# Antibody variants against a RelE/ParE family toxin

The starting design is an antibody Fv that sits across helices and a neighbouring strand of its target, a type II toxin-antitoxin system RelE/ParE family toxin from Flavobacteriaceae.

Target: MSFLMKFSNESKLDLIEANTYYLAVSQELSAKFKLDVSETIDRITMNPEHFLKRYRHIKIVFTKVFPFGVHYLVEGDTVFIQRIMHQKRLYQ

Starting design: VH: QVQLQESGPGLVKPSQTLSLTCSFSGFSYSTSPAAIGWIRQPSGKGLEWLAHINFGDDKNYNPSLKSRLTISKDTSKNQVSLKITSVTAADTAVYFCARELFFRNAFDSWGQGTLVTVSS VL: DIQMTQSTSSLSASVGDRVTITCRASQSINVALNWYQQKPGKAVKLLIYWASYLYSGVPSRFSGSGSGTDYTLTISSLQQEDFATYFCQQRFSGPPTFGQGTKLEIK

Predicted starting complex, target first:
């Protein structure tokens, strides 16, 4: 089973913003952040639970090392990444 | 499937400007976190990275060549262009465009390359 | 700029052999190292990223390892289609830079 993936404009801006912050600290930290996000998205695309039975539910999966939530929904064979948000922004 | 195709002049005279175009399909530059980069290879020699432009319109250039390079994108045509000014025989090479994945920092899809010869 | 050195420019081997290709960086690159395969007249292929991650669709006989300045690409059982030139490339800092290549030839 193979899911297609698409990023919203907002999630792409979230990625640029977060990566810019970590890159200003170091190249290594930026690379670790990207790996953590990429592995989280891979887990999402392998998720055995489909949202096809639920109307417009957004699910959030957190990165393992960095404090980010990946917000997504699934329609058909496509995972739509909606936001990639720092946990503190969820409470503000 | 992702495909990239380089086009260029084949032959360029010294001191002129070399213009290259990368046409791509199978992904949208505006919907995928990626960059298009240019890499060249002189005959029988190693690969040299030249420049890239990413999905956020950030441009980066090889510092040794920066004064001569200009990269641009046309998202409506799915094209990325590179100009190299003031060419010499040292610019004779096969020129590749390639997609660099944001999350892998690796060039996962490459064009076949286009030969450019600088000769008087 | 970070220089990438592949000390062996050419290597001869037979089908079925285990082959190891090495790459050294002029400074630590913290596993920010990719491996590529190039054949004449064909598009370059990504094999390994982040030193050890196998790119999608690449046969499992390819593996990468290393840390700091020293990295290796291993082909566990060489196949006819594996005769090619192999390049390492760093993506740690500055412009991406490539090794000079190691040509793997049939013995």
């Amino acid at each position: 089973m193979s899911f297609l993936m698409k990023f919203s404009n907002e999630s792409k801006l979230d990625l640029i913003e977060a990566n810019t912050y970590y890159l200003a600290v170091s190249q290594e930290l930026s690379a670790k952040f990207k790996l953590d996000v990429s592995e989280t998205i891979d887990r999402i695309t392998m998720n055995p639970e489909h949202f096809l039975k639920r109307y417009r539910h957004i699910k959030i999966v957190f990165t393992k090392v960095f404090p980010f939530g990946v917000h997504y929904l699934v329609e058909g064979d496509t995972v739509f990444i909606q936001r990639i948000m720092h946990q503190k922004r969820l409470y503000q | 499937q992702v495909q990239l195709q380089e086009s260029g002049p084949g032959l360029v005279k010294p001191s002129q400007t070399l213009s290259l175009t990368c046409s791509f399909s199978g992904f949208s530059y505006s919907t995928s976190p990626a960059a298009i980069g240019w890499i060249r290879q002189p005959s029988g020699k190693g690969l040299e990275w030249l420049a890239h432009i990413n999905f956020g319109d950030d441009k980066n250039y090889n510092p040794s060549l920066k004064s001569r390079l200009t990269i641009s994108k046309d998202t409506s045509k799915n094209q990325v262009s590179l100009k190299i000014t003031s060419v010499t025989a040292a610019d004779t090479a096969v020129y590749f465009c390639a997609r660099e994945l944001f999350f892998r920092n690796a060039f996962d899809s490459w064009g076949q390359g286009t030969l450019v010869t600088v000769s008087s | 700029d970070i220089q990438m050195t592949q000390s062996t420019s050419s290597l001869s081997a037979s089908v079925g052999d285990r082959v190891t290709i090495t790459c050294r960086a002029s400074q630590s690159i913290n596993v920010a190292l990719n491996w590529y395969q190039q054949k004449p007249g064909k598009a370059v292929k990504l094999l390994i990223y982040w030193a050890s991650y196998l790119y999608s669709g690449v046969p499992s006989r390819f593996s990468g390892s290393g840390s700091g300045t020293d990295y290796t690409l291993t082909i566990s059982s060489l196949q006819q289609e594996d005769f090619a030139t192999y390049f390492c490339q760093q993506r740690f800092s500055g412009p991406p830079t490539f090794g000079q290549g190691t040509k793997l030839e049939i013995k």

HC and LC mark the antibody's heavy and light chains, each numbered sequentially, and residues without a prefix belong to the target. Every structure and outcome here comes from computational prediction, not measurement.

HC Pro33, HC Phe55, HC Phe102 and HC Phe103 cover a largely nonpolar patch that includes Phe7, Leu15, Ile16, Val37 and Ile41. The light chain lies along the helical stretch from Gln27 to Glu39. Each mutant is built on and compared with the incumbent, the best design so far.

## Mutant 1

What do HC Thr31Leu/Pro33Glu and LC Tyr53Phe do together?

The mutant is predicted to bind far worse, with no reliable pose. In the incumbent, HC Thr31 grazes Phe7 and Lys12, HC Pro33 rests on Phe7 and Leu15, and LC Tyr53 hydrogen-bonds to Glu39. Putting a charge against nonpolar residues or removing the hydroxyl could each be costly.

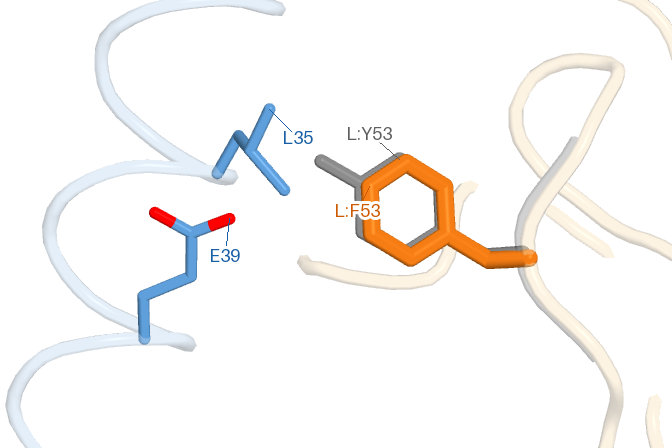
LC Tyr53Phe is overlaid on the incumbent's pose near Leu35 and Glu39, with the old side chain gray, the new one orange and target residues blue. Each close-up shows one of several predicted models, with close polar atoms joined by dashes; the text counts only contacts that most of the models share.

## Mutant 2

How does HC Phe103Arg fare alongside LC Asn30Ser?

Predicted binding is far worse, and the antibody cannot be placed with confidence. HC Phe103 in CDR-H3 sits among Phe7, Leu15, Val37 and Ile41, probably a poor home for charged arginine. LC Asn30, which hydrogen-bonds to Glu28, changes too, so neither effect is isolated.

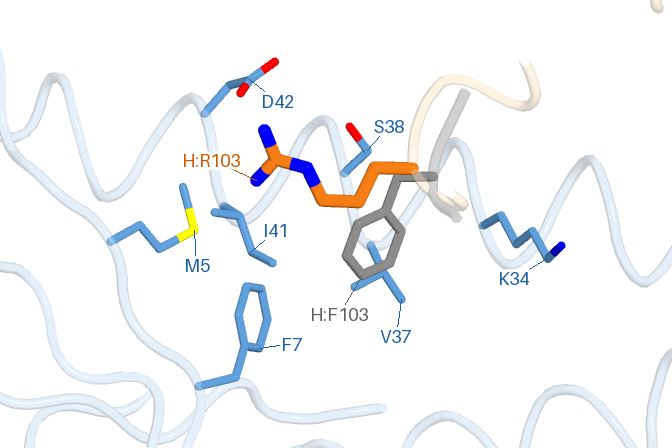
HC Phe103Arg is overlaid on the incumbent's pose near Phe7, Val37 and Ile41.

## Mutant 3

What happens with HC Phe55Leu alone?

It is predicted to bind far worse and has no dependable pose. The original ring, in CDR-H2, lies against Lys12 and Ile16. Leucine is also hydrophobic, which suggests that this site needs the reach or flat face of an aromatic ring.

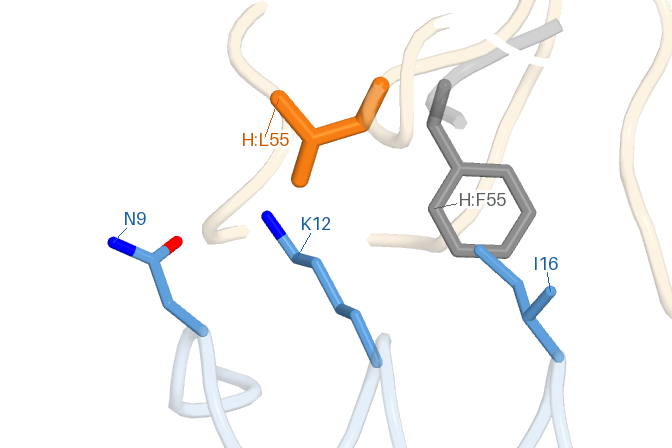
HC Phe55Leu is shown with Asn9, Lys12 and Ile16.

## Mutant 4

What follows from pairing HC Phe102Val with LC Asn30Ser?

This pair is predicted to bind better, and both mutations enter the incumbent. HC Val102 gives up phenylalanine's packing against Leu15 and Asn19 and only brushes Lys34, while LC Ser30 loses the hydrogen bond to Glu28.

Those losses do not explain the gain. Elsewhere, LC Tyr49 now hydrogen-bonds to Asp42 and LC Trp50 meets Lys34 and Leu35, although HC Phe103 leaves Lys34 and Val37. Smaller side chains may let the antibody settle differently.

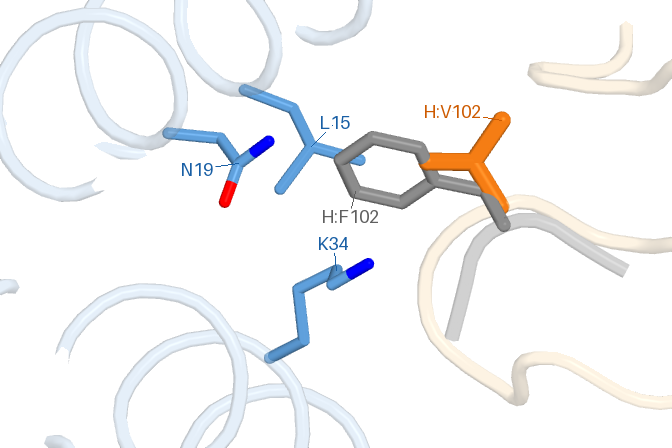
HC Phe102Val is shown with Leu15, Asn19 and Lys34.

## Mutant 5

How does HC Ser30Ala/Thr31Ser/Arg104Glu compare?

It is predicted to bind far worse, without a trustworthy pose. In the incumbent, HC Ser30 and HC Thr31 bond to Lys12 and Phe7 through backbone atoms, which the new residues retain. HC Arg104 forms a salt bridge with Asp42, so repulsion from glutamate is a plausible, unconfirmed cause.

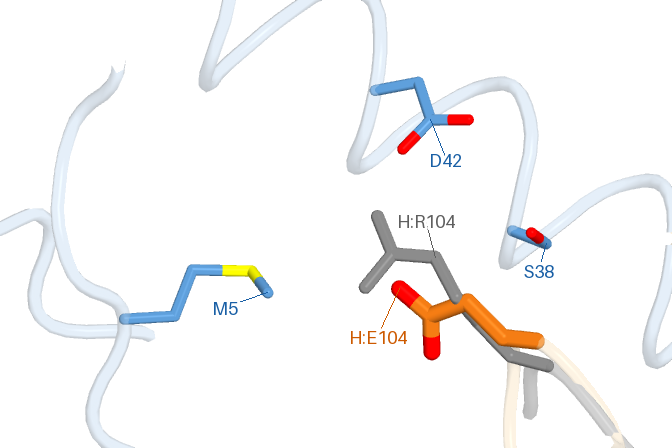
HC Arg104Glu is overlaid on the incumbent's pose near Met5, Ser38 and Asp42.

## Mutant 6

What is the effect of LC Ser30Tyr/Tyr49Phe?

Binding is predicted to be far worse, and the pose is uncertain. Phenylalanine lacks the hydroxyl that the framework residue LC Tyr49 offers Asp42. Tyrosine may also be too bulky where LC Ser30 skims Glu28.

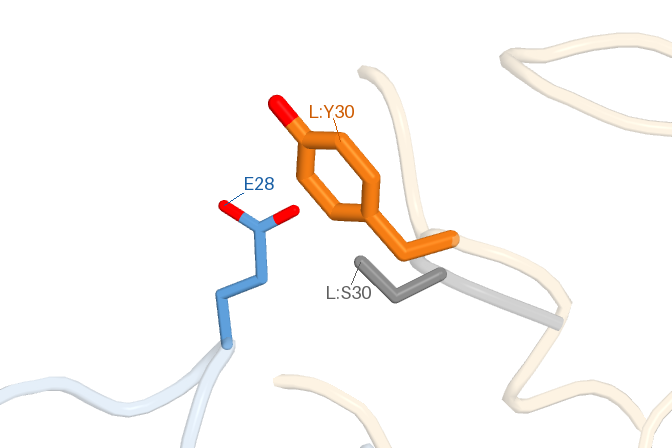
LC Ser30Tyr is overlaid on the incumbent's pose beside Glu28.

## Mutant 7

Where does HC Phe55Tyr/Arg104Lys with LC Ser93Gly rank?

It is predicted to bind about as well, so the incumbent stays. HC Tyr55 keeps the ring against Lys12 and Ile16 and adds a hydrogen bond to the Lys12 backbone. HC Lys104 preserves the Asp42 salt bridge. However, LC Gly93 largely releases Gln27, HC Pro33 leaves Lys12, and HC Asn105 loses its bond to Lys34. Gains and losses may cancel.

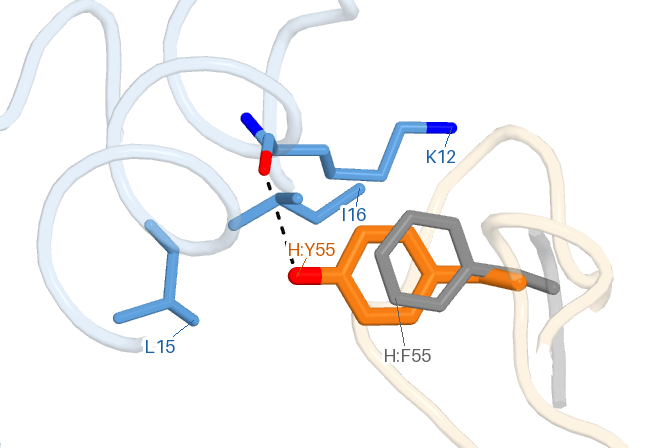
HC Phe55Tyr is shown with Lys12, Leu15 and Ile16.

## Mutant 8

What does HC Ser32Trp/Arg104His change?

The mutant is predicted to bind worse. Where HC Ser32 only grazes Lys12, tryptophan lies against Met5 and Phe7 and bonds to the Met5 backbone. Histidine reduces the Asp42 salt bridge to a hydrogen bond, and HC Asn105 loses its bond to Lys34. These polar losses may outweigh the contacts gained here and elsewhere.

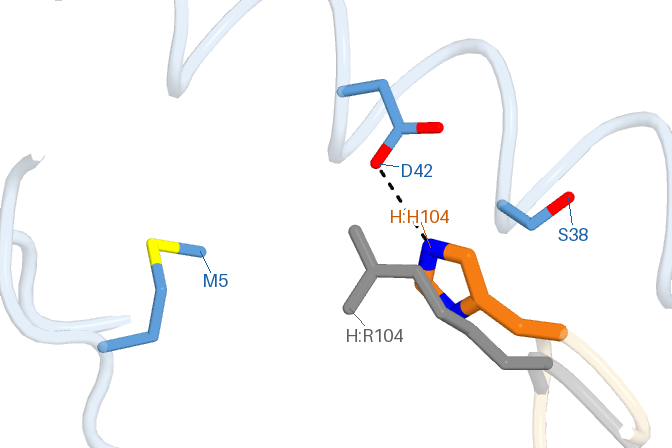
HC Arg104His is shown with Met5, Ser38 and Asp42.

## Mutant 9

How do HC Phe55Ile/Asn105Tyr and LC Val31Tyr perform?

Together they are predicted to bind far worse, leaving no credible pose. The mutations remove the ring against Lys12 and Ile16, replace a hydrogen-bond partner of Lys34, and add bulk near Leu35. Mutant 3 suggests that losing the ring could be enough.

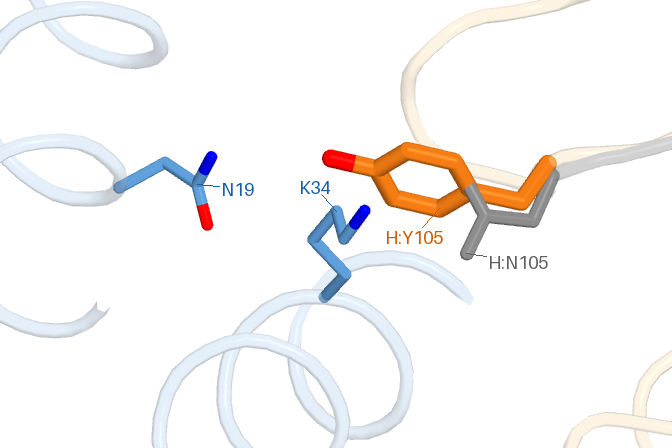
HC Asn105Tyr is overlaid on the incumbent's pose near Asn19 and Lys34.

## Mutant 10

What comes of HC Thr31Glu/Arg104Ser?

Far worse binding is predicted, with no settled pose. Serine cannot replace arginine's salt bridge to Asp42, and glutamate might disturb CDR-H1 where its backbone pairs with that of Phe7.

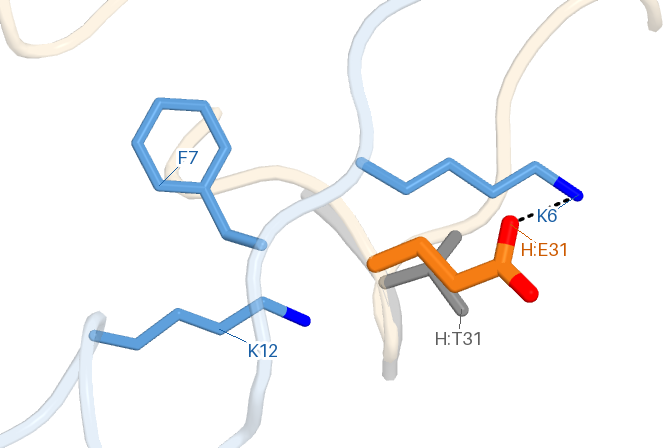
HC Thr31Glu is shown with Lys6, Phe7 and Lys12.

## Mutant 11

What if HC Phe55Asn accompanies LC Val31Pro/Tyr53Phe?

The combination is predicted to bind far worse and cannot be positioned reliably. It removes both the aromatic cover over Lys12 and Ile16 and the hydroxyl that bonds to Glu39. Proline may also reshape CDR-L1 near Leu35.

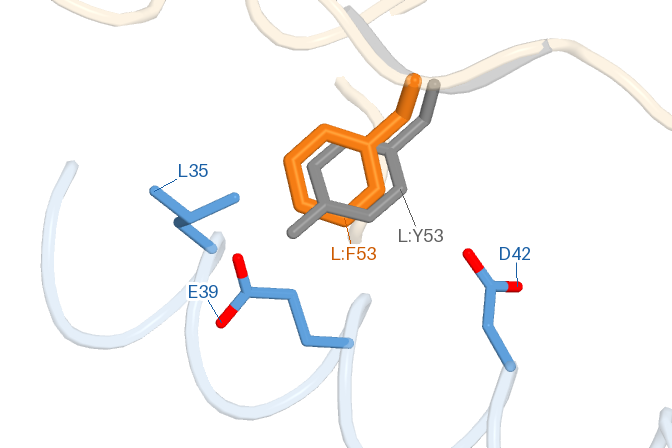
LC Tyr53Phe is overlaid on the incumbent's pose near Leu35, Glu39 and Asp42.

## Mutant 12

How does HC Thr31Val/Phe103Val fare?

This mutant is predicted to bind far worse. HC Val31 keeps the backbone bond to Phe7 and adds contact with Lys6. HC Val103 still meets Phe7, Ser38 and Ile41, but both it and HC Pro33 lose Leu15. Valine probably underfills the nonpolar patch, though it is not tested alone.

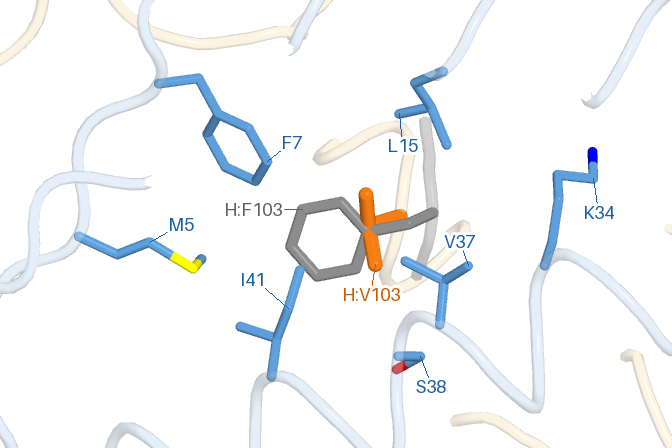
HC Phe103Val is shown with Phe7, Leu15, Ser38 and Ile41.

## Mutant 13

What results from HC Ser30Gly/Phe55Leu with LC Tyr49Asp?

Predicted binding is far worse, and no firm pose emerges. The leucine mutation is already damaging alone in mutant 3. In addition, glycine may loosen the backbone that bonds to Lys12, and aspartate puts a like charge in place of a hydrogen-bond partner of Asp42.

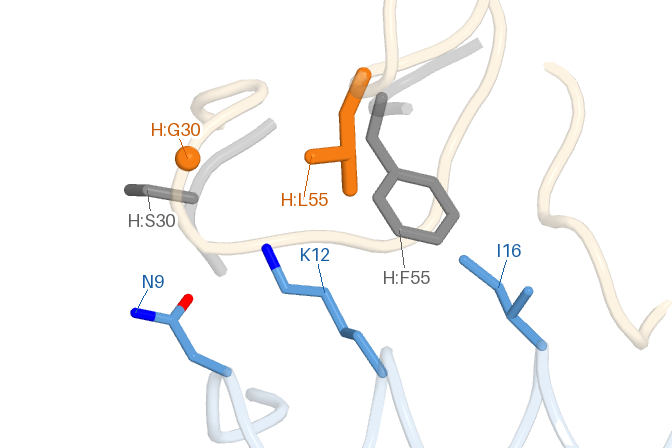
HC Ser30Gly/Phe55Leu is overlaid on the incumbent's pose near Asn9, Lys12 and Ile16.

## Mutant 14

What happens with HC Phe103Trp alone?

It is predicted to bind better and becomes the incumbent. Tryptophan keeps Phe7, Ser38 and Ile41 and trades Leu15 for Val37, while HC Val102 picks up Leu15. The larger ring seems to fill the patch more completely, which fits the poor results of mutants carrying valine or arginine here.

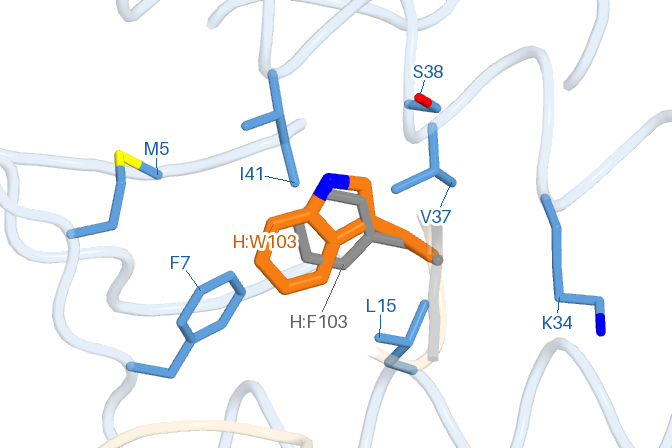
HC Phe103Trp is shown with Phe7, Leu15, Val37, Ser38 and Ile41.

## Mutant 15

What do HC Val102Leu/Asn105Asp and LC Tyr53Arg do together?

The mutant is predicted to bind better, and all three mutations carry forward. HC Leu102 reaches Ile16 as well as Leu15. HC Asp105 turns the hydrogen bond with Lys34 into a salt bridge. LC Arg53 replaces tyrosine's hydrogen bond to Glu39 with salt bridges to Glu39 and Asp42, while HC Arg104 loses its own to Asp42. Charge pairing and added packing may both help, but their shares are unknown.

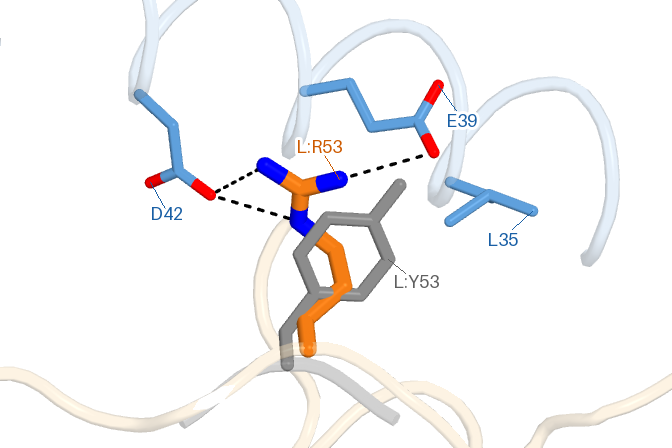
LC Tyr53Arg is shown with Leu35, Glu39 and Asp42.

## Mutant 16

What is the effect of HC Phe55Asp?

It is predicted to bind far worse. Aspartate forms a salt bridge with Lys12 but gives up the ring's packing against Lys12 and Ile16. HC Trp103 loses Val37, although HC Arg104 regains its bridge to Asp42. Charge pairing apparently cannot replace the aromatic surface.

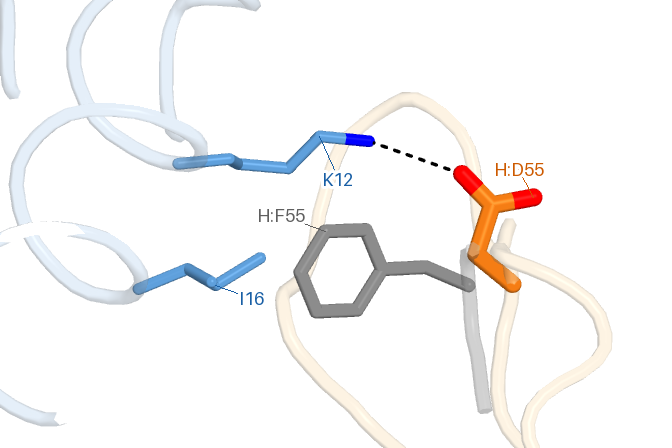
HC Phe55Asp is shown with Lys12 and Ile16.

## What the target wants

Mutant 15 is the best design overall and is predicted to bind far better than the start, with a confidently modelled interface. It carries HC Phe102Leu/Phe103Trp/Asn105Asp and LC Asn30Ser/Tyr53Arg.

Final design: VH: QVQLQESGPGLVKPSQTLSLTCSFSGFSYSTSPAAIGWIRQPSGKGLEWLAHINFGDDKNYNPSLKSRLTISKDTSKNQVSLKITSVTAADTAVYFCARELLWRDAFDSWGQGTLVTVSS VL: DIQMTQSTSSLSASVGDRVTITCRASQSISVALNWYQQKPGKAVKLLIYWASRLYSGVPSRFSGSGSGTDYTLTISSLQQEDFATYFCQQRFSGPPTFGQGTKLEIK

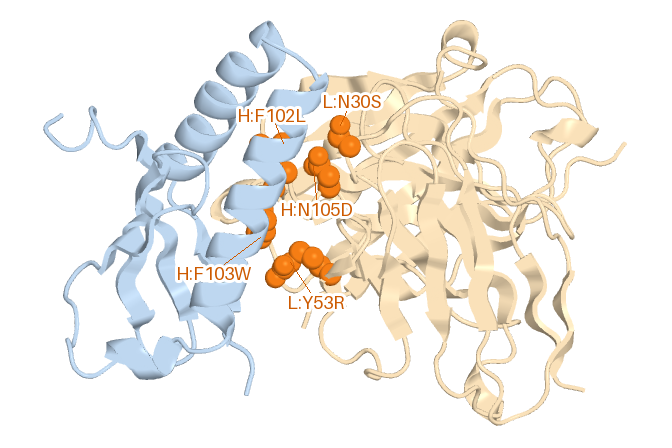
The final complex shows the target in pale blue, the binder in pale orange and side chains that differ from the start as orange spheres.

The predictions most clearly favor two aromatic anchors: tryptophan at HC 103 against Phe7, Val37 and Ile41, and phenylalanine, or perhaps tyrosine, at HC 55 against Lys12 and Ile16. With less certainty, because the mutations come in groups, they favor a medium-sized aliphatic residue at HC 102, an acid at HC 105 facing Lys34, and arginine at LC 53 facing Glu39 and Asp42.

The favored design also keeps the CDR-H1 backbone bonds to Phe7 and Lys12, the packing of HC Pro33 and LC Trp50, and the bond from LC Tyr49 to Asp42. The predictions disfavor nonaromatic residues at either anchor and, more tentatively, charges in the nonpolar patch or acids facing Asp42.